Tuning a minibinder against an AraC effector-binding domain

The target is an AraC effector-binding domain-containing protein from Microbacterium.

Target sequence: MSAFPETPFGLIDRIELDAVALAVIRHEGITIADLRDVFDAGYSALGSLFASGALVPAGPAVAVYYGDPMRVFDLELGFPVVLAPEQPILVNGLEVTASALPAGPAAATTVLGSYDELGAGWMGLSDRARAEGLDSRGIWIEVYVSDPSTATDALRTDLILPVA

Starting binder sequence: SMDIANSIREFVAGLKNAEPEARETLLERIIQILIRFLQDSDDPDEKELLRRAIEALKYILRKIDEGDEEFTEKDYNDILDEVEELVDEYLASQ

Structure prediction before any mutation:
Amino acid sequence: MSAFPETPFGLIDRIELDAVALAVIRHEGITIADLRDVFDAGYSALGSLFASGALVPAGPAVAVYYGDPMRVFDLELGFPVVLAPEQPILVNGLEVTASALPAGPAAATTVLGSYDELGAGWMGLSDRARAEGLDSRGIWIEVYVSDPSTATDALRTDLILPVA
Amino acid sequence: SMDIANSIREFVAGLKNAEPEARETLLERIIQILIRFLQDSDDPDEKELLRRAIEALKYILRKIDEGDEEFTEKDYNDILDEVEELVDEYLASQ
């Protein structure tokens, strides 16, 4: 599974994504101003399903942004799961549904540090991908890798940029 | 907030009910969720609750990952009880 490696990516690694099954909460037409509330509500809902055993997580949390993160975009917030739900699950007024990571080639990097570092990480990855002639598909994937040994100021977030 | 405190309580209940072989994965995901709540919080008391809960759960996860044979079911449940007490103390102070 090249989307979820144990070791960090380099400055830019080229990988081939598989269509990994996800359980997600989907939001359409949102902006950066919405993200805190969306993440808090979504993680609470998904955590409830994990705690009850209704879903079994198979990896770290993933946010898949479709569109322009600096303007208006759609978001799928969720986790890889052992078995995706066959029908939407209603929890806390939110629908948890089956989805998948987009398959195909991607450029990837790792950001170590607080979530404040993600913008710079995306700029760096995007610049390096462009320098290598890789064209973005308008999809932006953040994988929030949690490592029990990692200090809070050295959090690991993997950034994956699907390319044409 | 009341929503964060309720979430921690629910997660602890899930950990207490989880089969031993499912604990590592559930802990990893719960810790990830709580870390996000911590980063998003503007309330010092809420952040302190989250920080202490995260540290307790990380300690459990480390013991499981190390295969510490002296780490017992009683130890596991005692630490989870401590997290519930942190929630109770937080709510009482609000």

All structures and binding outcomes here are computed predictions, and none has been checked by experiment.

Step 1. F37Y, in the binder's second helix, leaves predicted binding about the same. The phenylalanine rests against target D40, Y43 and S44, whereas the tyrosine variant docks differently, with Y37 against target G10 and L11. The tie therefore does not show that the original site accepts a hydroxyl. The starting design remains the running best.

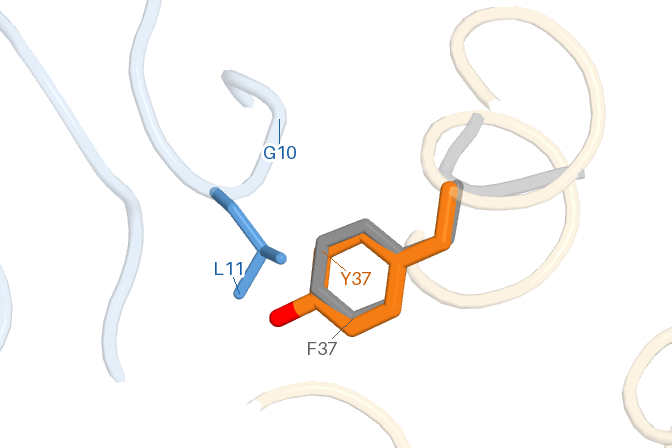
F37Y with the old binder laid onto the new pose, showing the old side chain in gray, the new one in orange and target G10 and L11 in blue. Only one of the repeated predictions is pictured each time, with dashes for its possible hydrogen bonds; the description keeps to bonds found in a majority of the models.

Step 2. F37R+D42N makes a far poorer predicted binder, with no reliable placement on the target. Arginine replaces the ring beside target Y43, while asparagine removes the charge that let binder loop residue D42 form a salt bridge with target R36. Either loss could be responsible, and neither mutation is kept.

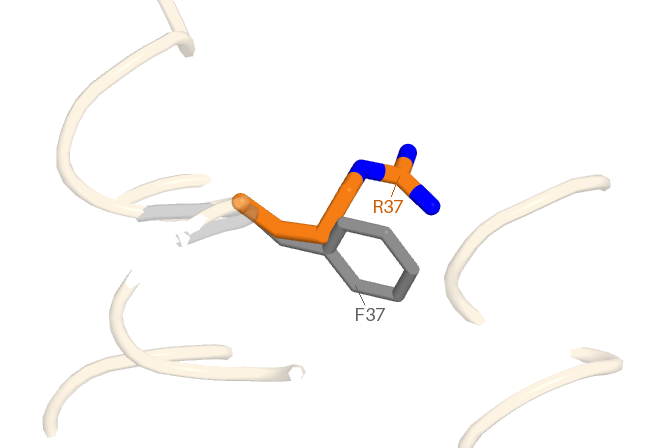
F37R with the old binder laid onto the new pose and no target residue near enough to draw.

Step 3. With I33V in helix 2, predicted affinity decreases sharply. The isoleucine lies against the rings of target Y43 and F79, and the valine variant has no dependable pose. Valine is just one carbon smaller, which suggests that this hydrophobic patch needs to be filled closely.

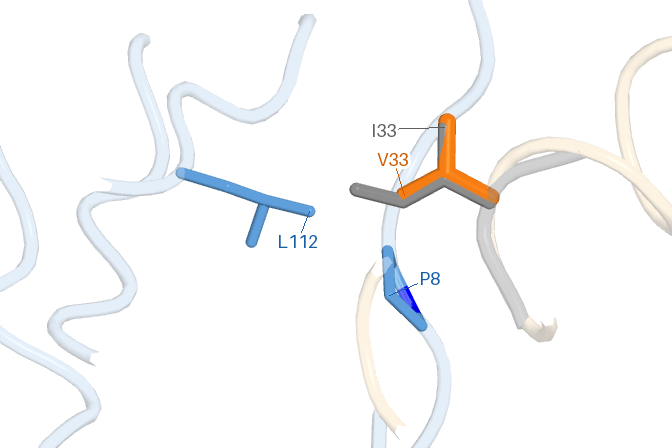
I33V with target P8 and L112, the old binder overlaid on the new pose.

Step 4. I33A is expected to hurt binding badly, and the binder's position is again uncertain. Alanine offers even less surface to target Y43 and F79 than valine, supporting the idea that isoleucine's reach matters. The binder keeps I33.

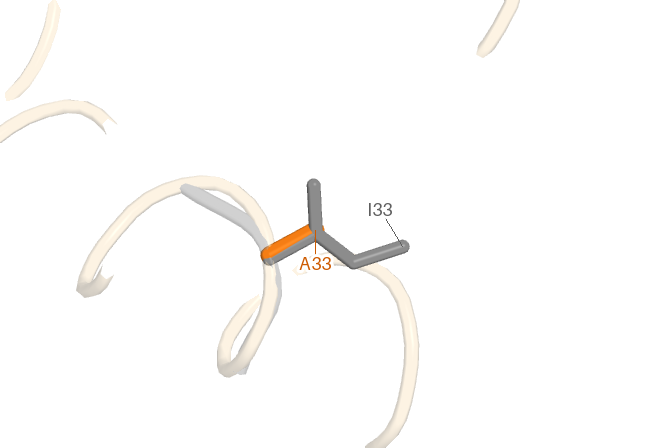
I33A with the old binder overlaid on the new pose and no target residue within drawing range.

Step 5. R36I, also in helix 2, greatly improves predicted binding. The arginine lay against target F39, Y43 and Y115; isoleucine sits against Y43 and Y144. These aromatic surroundings probably suit a compact hydrocarbon better than a long, charged side chain. Elsewhere, binder I4, L26 and Q39 gain contact with target D40, A51 and L155, respectively. This becomes the running best.

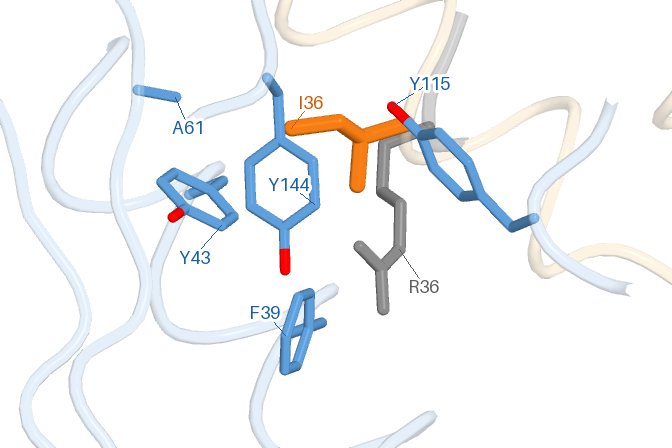
R36I among target F39, Y43, A61, Y115 and Y144.

Step 6. For Q39F, near the end of helix 2, the predicted effect is negative. Glutamine touches target Y115 and L155, while phenylalanine touches Y115 and D116. Binder I36 trades target Y144 for F39, and binder I4 loses target D40. A nonpolar ring beside an aspartate may be a poor match, or its bulk may disturb nearby packing. Glutamine stays.

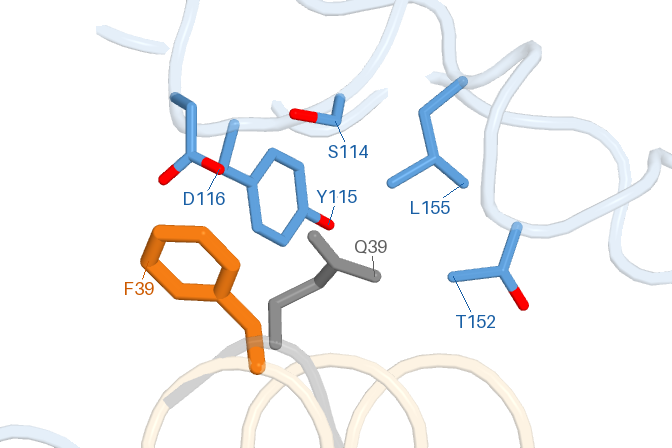
Q39F with target S114, Y115, D116, T152 and L155.

Step 7. G14Y+S41Y strongly reduces predicted binding and is dropped. Binder G14, in helix 1, only grazes target A51, and binder S41, in a loop, has no consistent partner. With the tyrosines in place, no trustworthy pose emerges. Crowding is plausible, but cannot be pinned on either mutation.

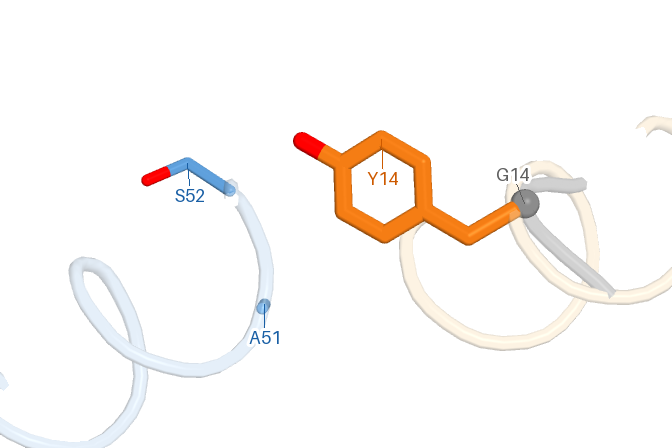
G14Y with target A51 and S52, the old binder laid onto the new pose.

Step 8. S41Q gives a poorer predicted binder. Unlike serine, the glutamine reaches from its loop to hydrogen-bond with target D40, while binder I4 loses its contact with that same residue. The new bond may not repay the lost packing and the cost of fixing a flexible side chain. Serine is retained.

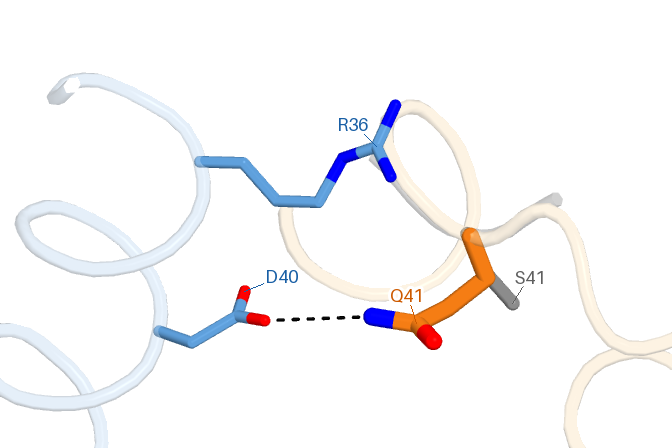
S41Q beside target R36 and D40.

Step 9. With D3L+D40R, predicted affinity increases. In helix 1, binder D3 had no lasting contact, but leucine settles against target D40, A41 and S44. In helix 2, replacing binder D40 removes a negative charge close to the target's own D40. The arginine preserves the backbone hydrogen bond to target R36, while its packing shifts from that residue to target F39. Binder I36 also picks up target F39, and binder Q39 gains contact with target S114 and a hydrogen bond to the Y115 backbone. Added packing and relief of repulsion could each contribute; the pair enters the running best with their effects unseparated.

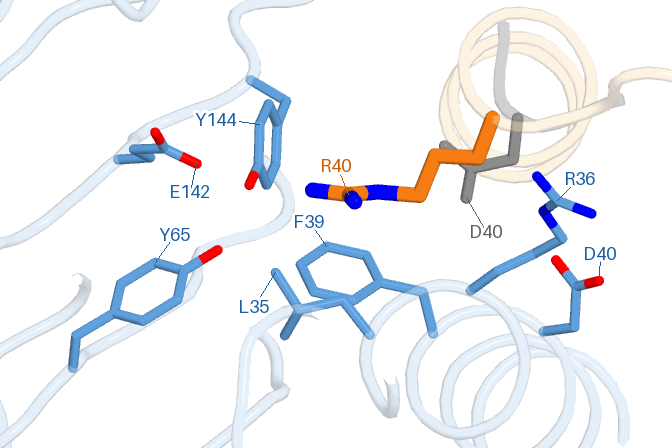
D40R with target L35, R36, F39, D40, Y65, E142 and Y144.

Step 10. R29A, in helix 2, is expected to help. Arginine lay along target P57, G59 and F79 and hydrogen-bonded to the G59 backbone. Alanine gives up that bond and nestles against target F50, P57 and F79. Binder Q32 gains target S146, while binder L3 loses target A41. A methyl group may fit this largely nonpolar spot more comfortably than a bulky charged group. The mutation is carried forward.

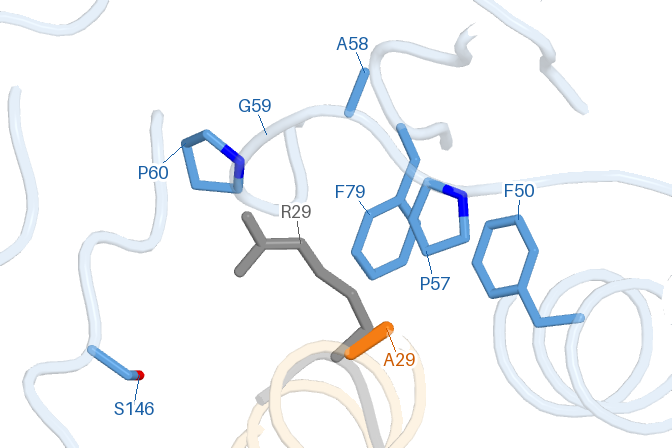
R29A with nearby target residues including F50, P57, G59 and F79.

Step 11. After K58Q in helix 3, predicted binding is essentially unchanged. Lysine hydrogen-bonds to the backbone of target T150; glutamine bonds to the backbone of target P148 and leans on that proline. Binder Q32 swaps target S146 for Y144. The exchanges appear to balance, and the running best keeps lysine.

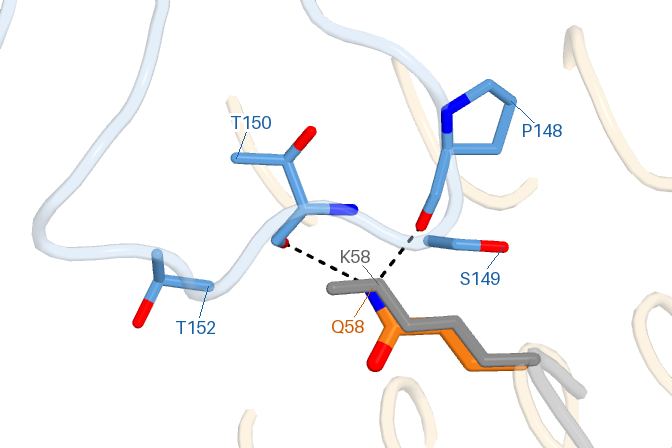
K58Q beside target P148, S149, T150 and T152.

Step 12. The predicted effect of I35V, in helix 2, is roughly neutral. Valine touches target L155 just as isoleucine does. Binder Q32 gains contact with target Y144, and binder K58 a hydrogen bond to the target P148 backbone, without evident benefit. The trim that was so costly at position 33 seems tolerable here, though it is not adopted.

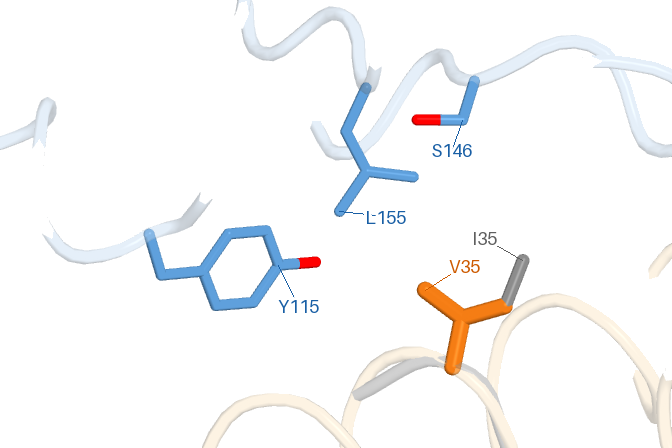
I35V with target Y115, S146 and L155.

Step 13. K58T leaves predicted affinity about level. Threonine gives up lysine's hydrogen bond to the target T150 backbone and rests against target P148. Together with the glutamine variant, this suggests that the T150 bond is dispensable. The running best stays as it is.

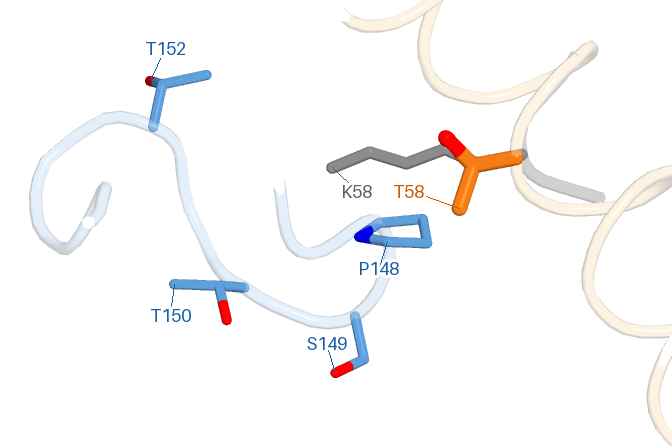
K58T beside target P148, S149, T150 and T152.

Step 14. K16R, in helix 1, is expected neither to help nor to hurt. Neither side chain engages the target consistently, and the charge is conserved. Binder Q32 does rearrange, leaving target P60, S146 and the A61 backbone to touch Y144 and hydrogen-bond with Y115, a shift the contacts at position 16 do not explain. The mutation is not kept.

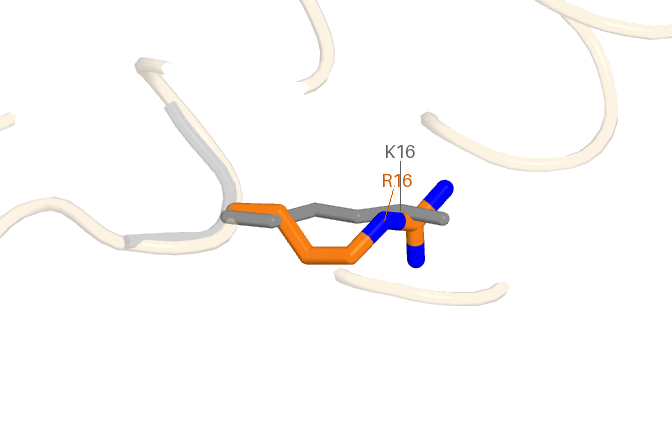
K16R, with no target residue close enough to draw.

Step 15. With A29Y, predicted binding is reduced. Tyrosine retains alanine's contacts with target F50, P57 and F79 and restores the hydrogen bond to the G59 backbone. Binder E28 and I33 gain target P148 and F50, respectively, but binder T25 loses target P57 and binder Q32 loses target P60. Tyrosine and arginine each make the backbone bond yet trail alanine, so a small residue probably lets helix 2 seat better. Alanine stays.

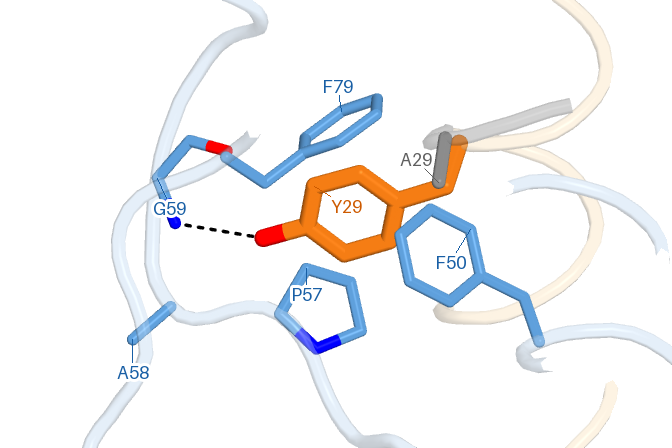
A29Y with target F50, P57, A58, G59 and F79.

The best design overall comes from step 10 and carries D3L+R29A+R36I+D40R. It is a far better predicted binder than the start, and its interface is modelled with confidence.

Final binder sequence: SMLIANSIREFVAGLKNAEPEARETLLEAIIQILIIFLQRSDDPDEKELLRRAIEALKYILRKIDEGDEEFTEKDYNDILDEVEELVDEYLASQ

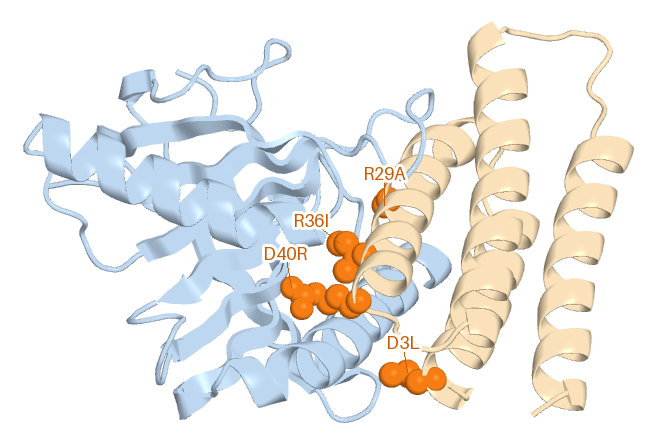
The whole final complex, with the target in pale blue, the binder in pale orange and the side chains that differ from the start as orange spheres.

For this target, the predictions favor a closely fitted hydrophobic face on binder helix 2. That means a small residue at 29 against target F50, P57 and F79, a full isoleucine at 33 against Y43 and F79, and a branched nonpolar residue at 36 among F39, Y43, Y115 and Y144. Binder F37 extends this face over target D40, Y43 and S44.

Polar contacts surround that core. Binder S7 and E10 hydrogen-bond to target S44 and S48, binder Q32 and Q39 to the backbones of target A61 and Y115, and binder D42 pairs with target R36. Of these binder positions, only 39 is varied alone. Near target D40, the predictions favor leucine at binder position 3 together with arginine at 40 over the original aspartates. Binder positions 16, 35 and 58 tolerate the substitutions tried.

The predictions argue against shrinking binder I33, placing bulky residues at 29, or using phenylalanine at 39 or glutamine at 41, and against the pairs F37R+D42N and G14Y+S41Y. On this surface, they tend to reward a good match of size and polarity more than an extra hydrogen bond.